Student: A proline on a helix of the target, a SnoaL-like domain protein from Streptomyces, sits amid the side chains of a nanobody. What happens as that binder is edited?

The target is: MDTSPVTALLDIIDDGRWDDLPSVLAPQCVIERPGAEPLVGLARIERFYRHERPVAAGRHTVERLLADAEAAACWGTFSGTDRDGRAVAARFADTYLLEGGRISRRTTYLHGPAH

The starting nanobody is: QVQLVESGGGLVQPGGSLRLSCAASGFTFSSKYGLLMGWFRQAPGQGLEAVAAIYWFSGVAYYADSVKGRFTISRDNSKNTLYLQMNSLRAEDTAVYYCAARGPGGGRDADSYDYWGQGTLVTVSS

The predicted pose of the binder on its target:
């Protein structure tokens, strides 16, 4: 059962359902990924997921999601395979801004080496 | 079971307006962020053409280039009804207009839509 635009987005991504991205994203949505330029707007985001994403297949496992009407945060693990067949794994945290029940910004942070 | 029923077609002069309605029933709306509804049309002797589509819950809408600025797709959640407001109508808009819907996981072309209404005729003529 999908009761949140955040969990719906992660399911869309994990299932490769790129034609469903507009069901949860605002038209001017901004997606921020570690070490990369922001993706601005639905058309740019769809192009990234269809043609540019380095992950061939994967699954987000959310440990916790906290949300109110204007924002959300979740964290967990991602596991999958890149386009060369190599394993991809990461611990992530996402923050989201919501506008009218749609995601207007998603920012991903990855757990990295301690310094 | 899903049912889609169109209404609002008719004869109108060029430059006129019509509003099409599509009453929808039998959907499980509460958990389906991928619900896409749209309008297609078919002129005599022609193939089926996508006119406009709307993602039900987000309200994000798409239009064919031929109708941008003249047609507006919308929906009313309280009435489970999809609308197409057609302004500045032209003779080339004459067609049977179909309401269609598909659930999560489909594409955007006509082959991706699982549920279809029976159509309503729009005739734009002097």
């Amino acid at each position: 059962m999908d009761t949140s635009p955040v969990t719906a987005l992660l399911d869309i991504i994990d299932d490769g359902r790129w034609d469903d991205l507009p069901s949860v994203l605002a038209p001017q949505c901004v997606i921020e990924r570690p070490g990369a330029e922001p993706l601005v707007g639905l058309a740019r985001i769809e192009r990234f997921y269809r043609h540019e994403r380095p992950v061939a297949a994967g699954r987000h496992t959310v440990e916790r999601l906290l949300a109110d009407a204007e924002a959300a945060a979740c964290w967990g693990t991602f596991s999958g395979t890149d386009r060369d067949g190599r394993a991809v794994a990461a611990r992530f945290a996402d923050t989201y801004l919501l506008e009218g029940g749609r995601i207007s910004r998603r920012t991903t942070y990855l757990h990295g080496p301690a310094h | 079971q899903v049912q889609l029923v169109e209404s609002g077609g008719g004869l109108v002069q060029p430059g006129g307006s019509l509003r099409l309605s599509c009453a929808a029933s039998g959907f499980t709306f509460s958990s389906k962020y991928g619900l896409l509804m749209g309008w297609f049309r078919q002129a005599p002797g022609q193939g089926l053409e996508a006119v406009a589509a709307i993602y039900w819950f987000s309200g994000v809408a798409y239009y064919a280039d031929s109708v941008k600025g003249r047609f507006t797709i919308s929906r009313d959640n309280s009435k489970n009804t999809l609308y197409l407001q057609m302004n500045s109508l032209r003779a080339e808009d004459t067609a049977v207009y179909y309401c269609a819907a598909r659930g999560p996981g489909g594409g955007r072309d006509a082959d991706s839509y699982d549920y279809w209404g029976q159509g309503t005729l729009v005739t734009v003529s002097s």

Tutor: Every structure here is predicted, and every binding outcome is computed from those models, not measured. Numbering runs sequentially along each chain, with no antibody scheme. Your proline is target P22, beside S23 and near the acidic D19 and D20. Both chains have an R102, so I always say whose it is.

Student: The first trial makes the binder replacements G34N and S58G. G34 in CDR1 grazes target D20 and S23. S58 in CDR2 hydrogen-bonds to the P22 backbone and rests against S23 and target R102, which its own backbone also bonds to. What follows?

Tutor: The variant is predicted to bind far more weakly, so the start remains the working design. No reliable pose emerges. Losing the serine hydroxyl or crowding position 34 could be responsible.

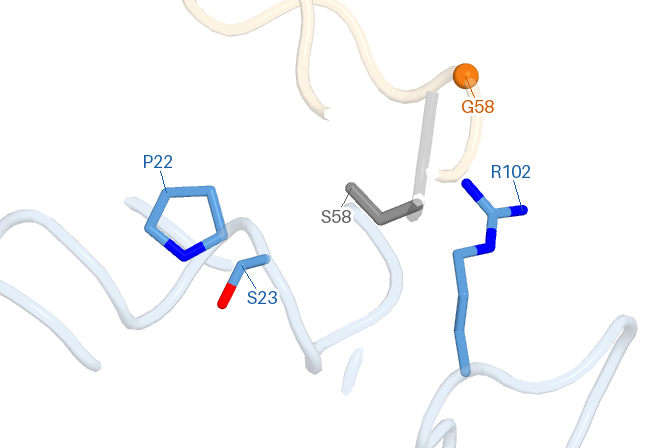
S58G overlaid on the earlier pose, with the old side chain gray, the new residue orange, and target P22, S23 and R102 blue. Each close-up shows one of several predicted models, with close polar atoms joined by dashes; the text goes by what most predictions agree on, which may be fewer bonds.

Student: What about F57S with R108L? F57 in CDR2 has no steady contact, while R108 in CDR3 forms salt bridges with target D19 and E46, close to the positive R50.

Tutor: This is predicted to weaken binding greatly, and the pair is dropped. The binder's placement is uncertain, but leucine cannot form salt bridges, a plausible cost.

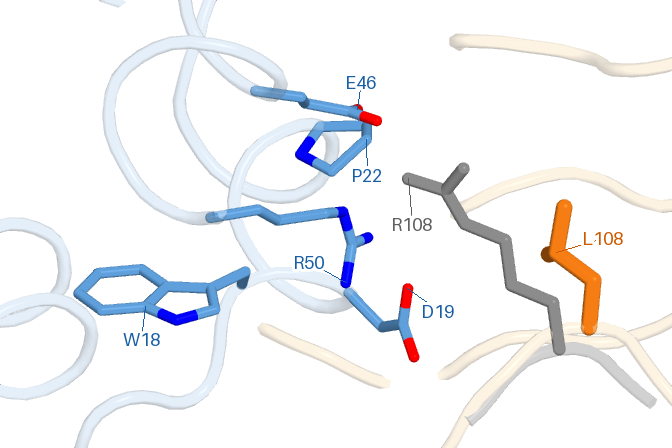
R108L overlaid on the earlier pose, near target D19, E46 and R50.

Student: Next come Y33W and binder R102F. Y33 in CDR1 lies against target S4, P5, A8 and V24, with a backbone hydrogen bond to S23. The arginine, in CDR3, pairs with target D20.

Tutor: Much weaker binding is predicted, with no dependable pose. Tryptophan may be too bulky, or the lost charge pair may matter; the trial cannot separate them.

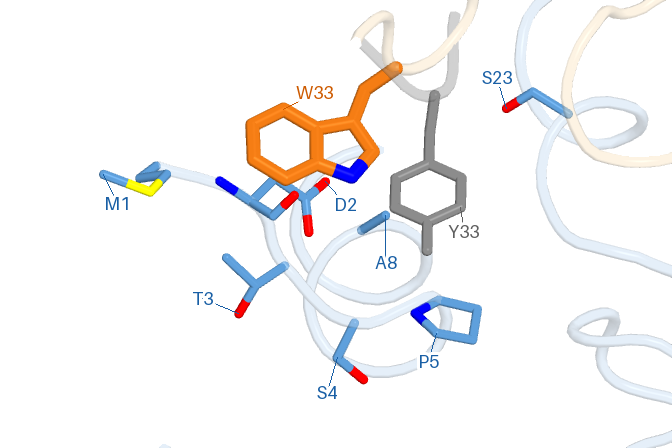
Y33W overlaid on the earlier pose, near target S4, P5 and A8.

Student: And S30T with S58T? S30 in CDR1 has no stable partner, and S58 holds the target's P22 backbone.

Tutor: This design is predicted to bind more tightly and becomes the working design. T58 keeps serine's hydrogen bonds and adds packing against target V24, while T30 only brushes M1 and D2. Elsewhere, binder F57 meets target R102 and binder Y62 hydrogen-bonds to E46, though R108 loses its packing against D19. Threonine's extra methyl probably fills space while the hydroxyl keeps its job, but both replacements share the result.

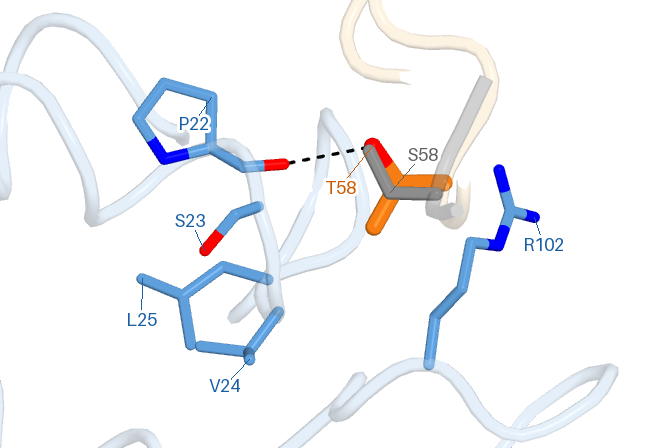
S58T beside target P22, S23, V24 and R102.

Student: Then T58S removes that methyl near target V24, and G105S changes a CDR3 glycine whose backbone bonds to target D20. How does that fare?

Tutor: It is predicted to bind far more weakly than the working design, which stays. No trustworthy pose is available. Since serine at 58 gives a defined interface in the start, suspicion falls on G105S, which may restrict the loop's shape.

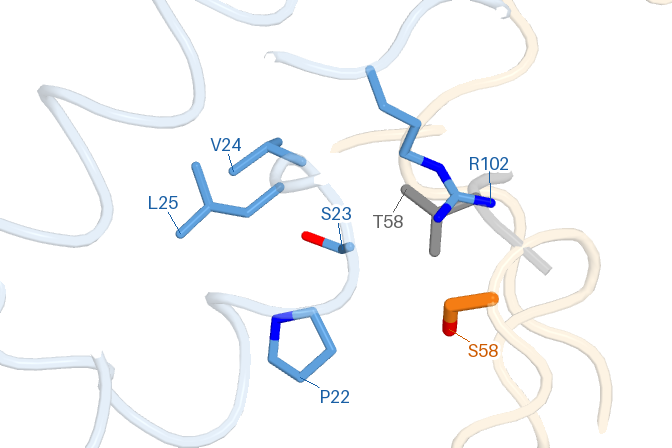
T58S beside target P22, S23, V24 and R102.

Student: What of Y55I with binder R102N? Y55 in CDR2 covers target P22 and S23 and hydrogen-bonds to the D19 backbone, and the arginine bridges to D20.

Tutor: Together they are predicted to weaken binding sharply, leaving the pose unresolved. Isoleucine lacks the ring and hydroxyl, and asparagine the charge, so either could be costly.

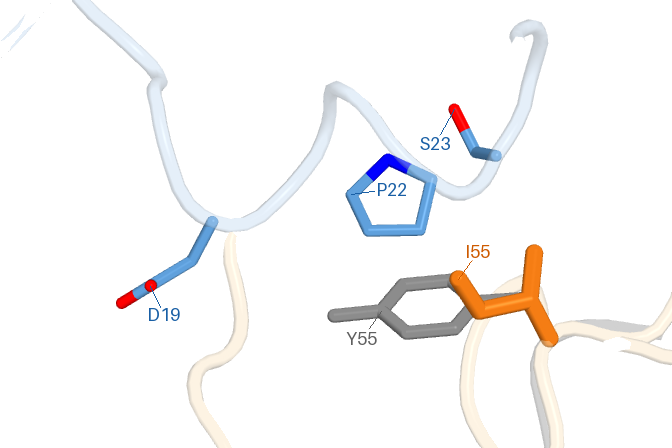
Y55I overlaid on the earlier pose, near target D19, P22 and S23.

Student: Y33Q and R108Y change the ring over target P5 and A8 and the arginine between D19 and E46. What is the prediction?

Tutor: Far weaker binding, with no settled placement. Glutamine may suit that largely nonpolar patch poorly, and tyrosine offers the acids no positive charge.

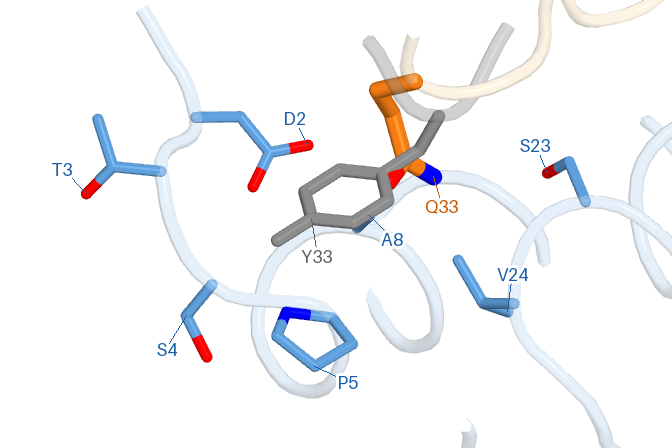
Y33Q overlaid on the earlier pose, near target P5, A8 and V24.

Student: Suppose T58S comes with R108L, altering the contact with target V24 and those same salt bridges?

Tutor: The variant is predicted to bind much more weakly. The binder shifts: S58 now touches target D11 and hydrogen-bonds to D15, L108 has no steady partner, F57 leaves target G101 and R102, and binder V60 leaves P27. The original pair may help fix the binder's orientation.

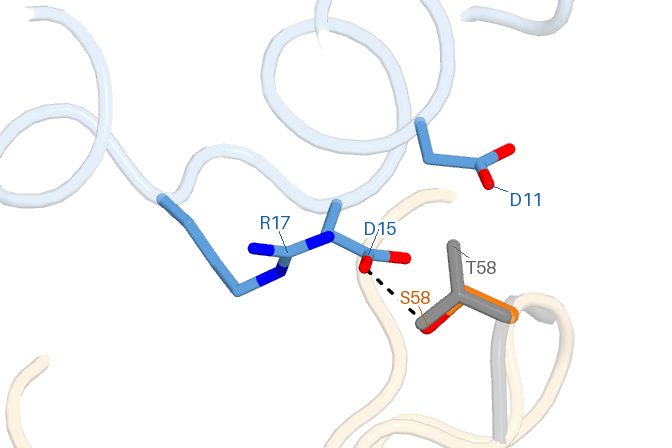
T58S with the old binder overlaid on the new pose, near target D11, D15 and R17.

Student: How about Y33D and G106A? Y33 sits on the target's P5 patch, and G106 in CDR3 skims D19 and D20.

Tutor: They are predicted to weaken binding greatly. D33 makes no lasting contact, and A106 only grazes D19. Binder G107 gains a backbone hydrogen bond to D19, but F57 and Y62 lose packing. A short, charged side chain is probably a poor substitute for the ring.

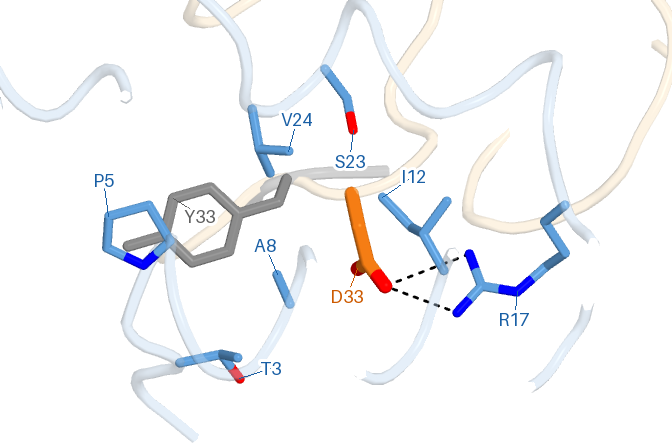
Y33D with target P5, A8, S23 and V24.

Student: Now T30S joins G105S. T30 lightly touches target M1 and D2, and G105 has its backbone bond to D20.

Tutor: Predicted binding is far weaker. S30 makes the same light contacts, but S105 merely brushes R17 and D20 without the hydrogen bond, and binder R108 loses its bridge to D19. This again suggests that the loop needs glycine, although G105S never appears alone.

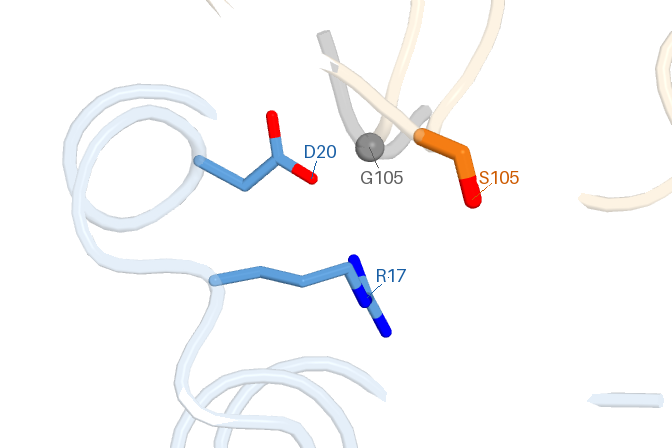
G105S beside target R17 and D20.

Student: And T58S with R108Y, where threonine touches target V24 and arginine pairs with D19 and E46?

Tutor: That design is predicted to bind much more weakly and has no reliable pose. Every leucine or tyrosine variant at 108 fares badly, consistent with a need for charge, though each carries a second replacement.

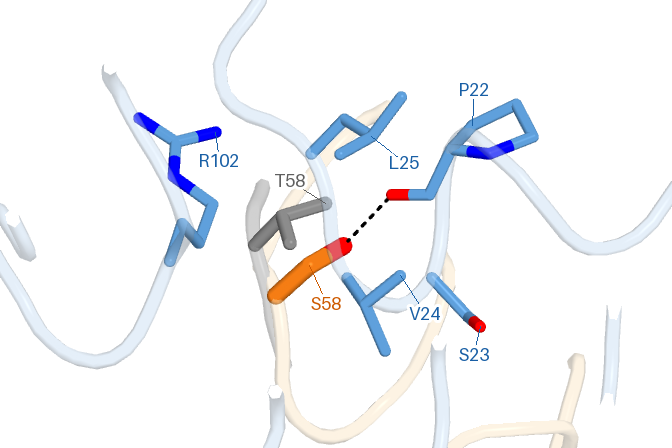
T58S with target P22, S23, V24 and R102.

Student: Y55M and F57W both lie in CDR2. Y55 contacts target D19, P22 and S23, and F57 leans on target G101 and R102. What happens?

Tutor: The pair is predicted to weaken binding severely, so the working design still carries only S30T and S58T. There are no dependable contacts to explain it. Methionine cannot supply tyrosine's hydroxyl, and tryptophan might crowd its neighbours.

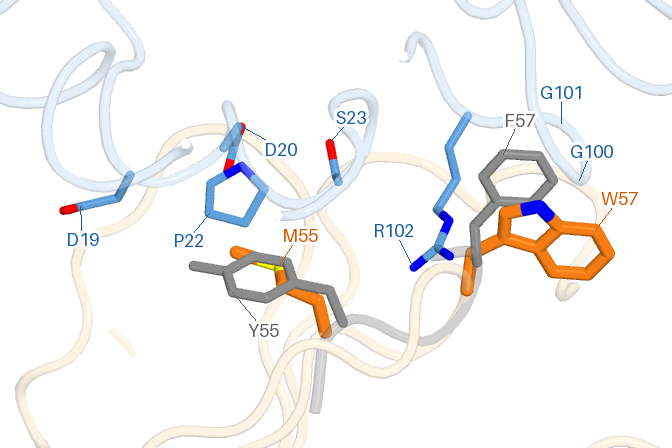
Y55M and F57W near target D19, P22, S23, G101 and R102.

Student: What about T30I and Y33F in CDR1? T30 skims the target's first residues, and Y33 packs against S4, P5, A8 and V24.

Tutor: These are predicted to strengthen binding, and both enter the working design. F33 keeps that packing and adds target D2, while I30 has no steady contact. Binder R108 regains packing against D19, although Y62 loses its contacts with P22 and E46. The ring, without its hydroxyl, seems sufficient here, but a contribution from I30 cannot be excluded.

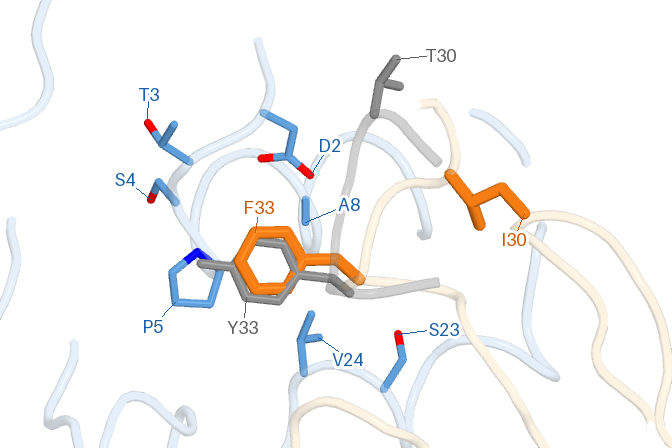
Y33F and T30I near target D2, S4, P5, A8 and V24.

Student: F33L changes that ring, and P104Y changes a CDR3 proline that grazes target R17 and D20. How do they do?

Tutor: The variant is predicted to bind far more weakly and is set aside. L33 touches only target T3 and V24. Y104 packs against I12 and D20, and F57 reaches P5, but R108 loses its hold on D19. The new contacts apparently cannot make up for the lost ones.

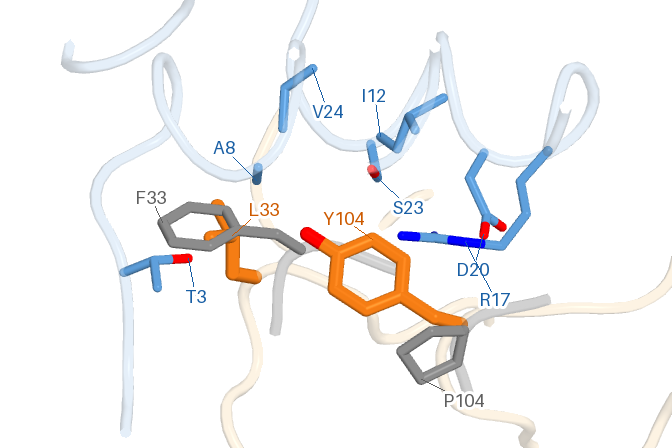
F33L and P104Y near target T3, I12, D20 and V24.

Student: And Y55N with T58V? Those side chains hydrogen-bond to the target backbone at D19 and P22.

Tutor: Much weaker binding is predicted, with no clear pose, and neither is kept. Valine has threonine's shape without its hydroxyl, and asparagine lacks tyrosine's reach, so both bonds may be lost.

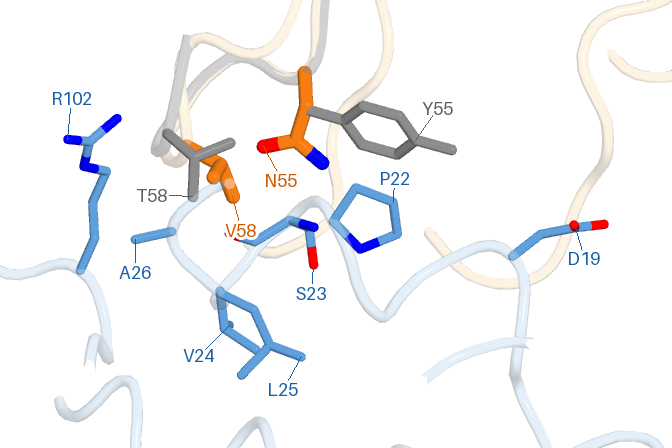
T58V and Y55N overlaid on the earlier pose, near target D19, P22 and S23.

Student: Which design comes out best overall?

Tutor: The one carrying S30I, Y33F and S58T relative to the start. It is predicted to bind far more tightly than the starting nanobody, and its interface is modelled with confidence.

Its sequence is: QVQLVESGGGLVQPGGSLRLSCAASGFTFISKFGLLMGWFRQAPGQGLEAVAAIYWFTGVAYYADSVKGRFTISRDNSKNTLYLQMNSLRAEDTAVYYCAARGPGGGRDADSYDYWGQGTLVTVSS

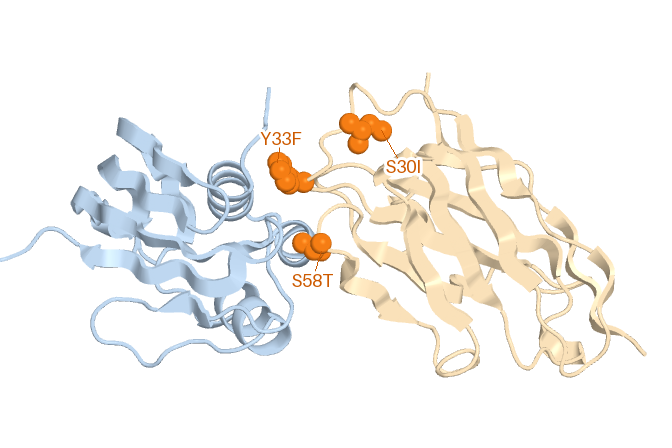
The final complex, with the target pale blue, the binder pale orange and the side chains that differ from the start as orange spheres.

Student: So what does this target want from a binder?

Tutor: The predictions favor phenylalanine at binder position 33, over target P5, A8 and V24. Around target P22 and S23, they favor side chains that both pack and offer a hydroxyl to the backbone: tyrosine at 55 and threonine at 58, flanked by the nonpolar F57 and V60. The acidic D19, D20 and E46 suit binder arginines at 102 and 108, with glycine at 105 bringing the backbone close.

Because the replacements come in pairs, each preference is an inference. Still, the predictions argue against removing those charges or the hydroxyls at 55 and 58, adding a side chain at 105, or giving position 33 a larger ring or none at all.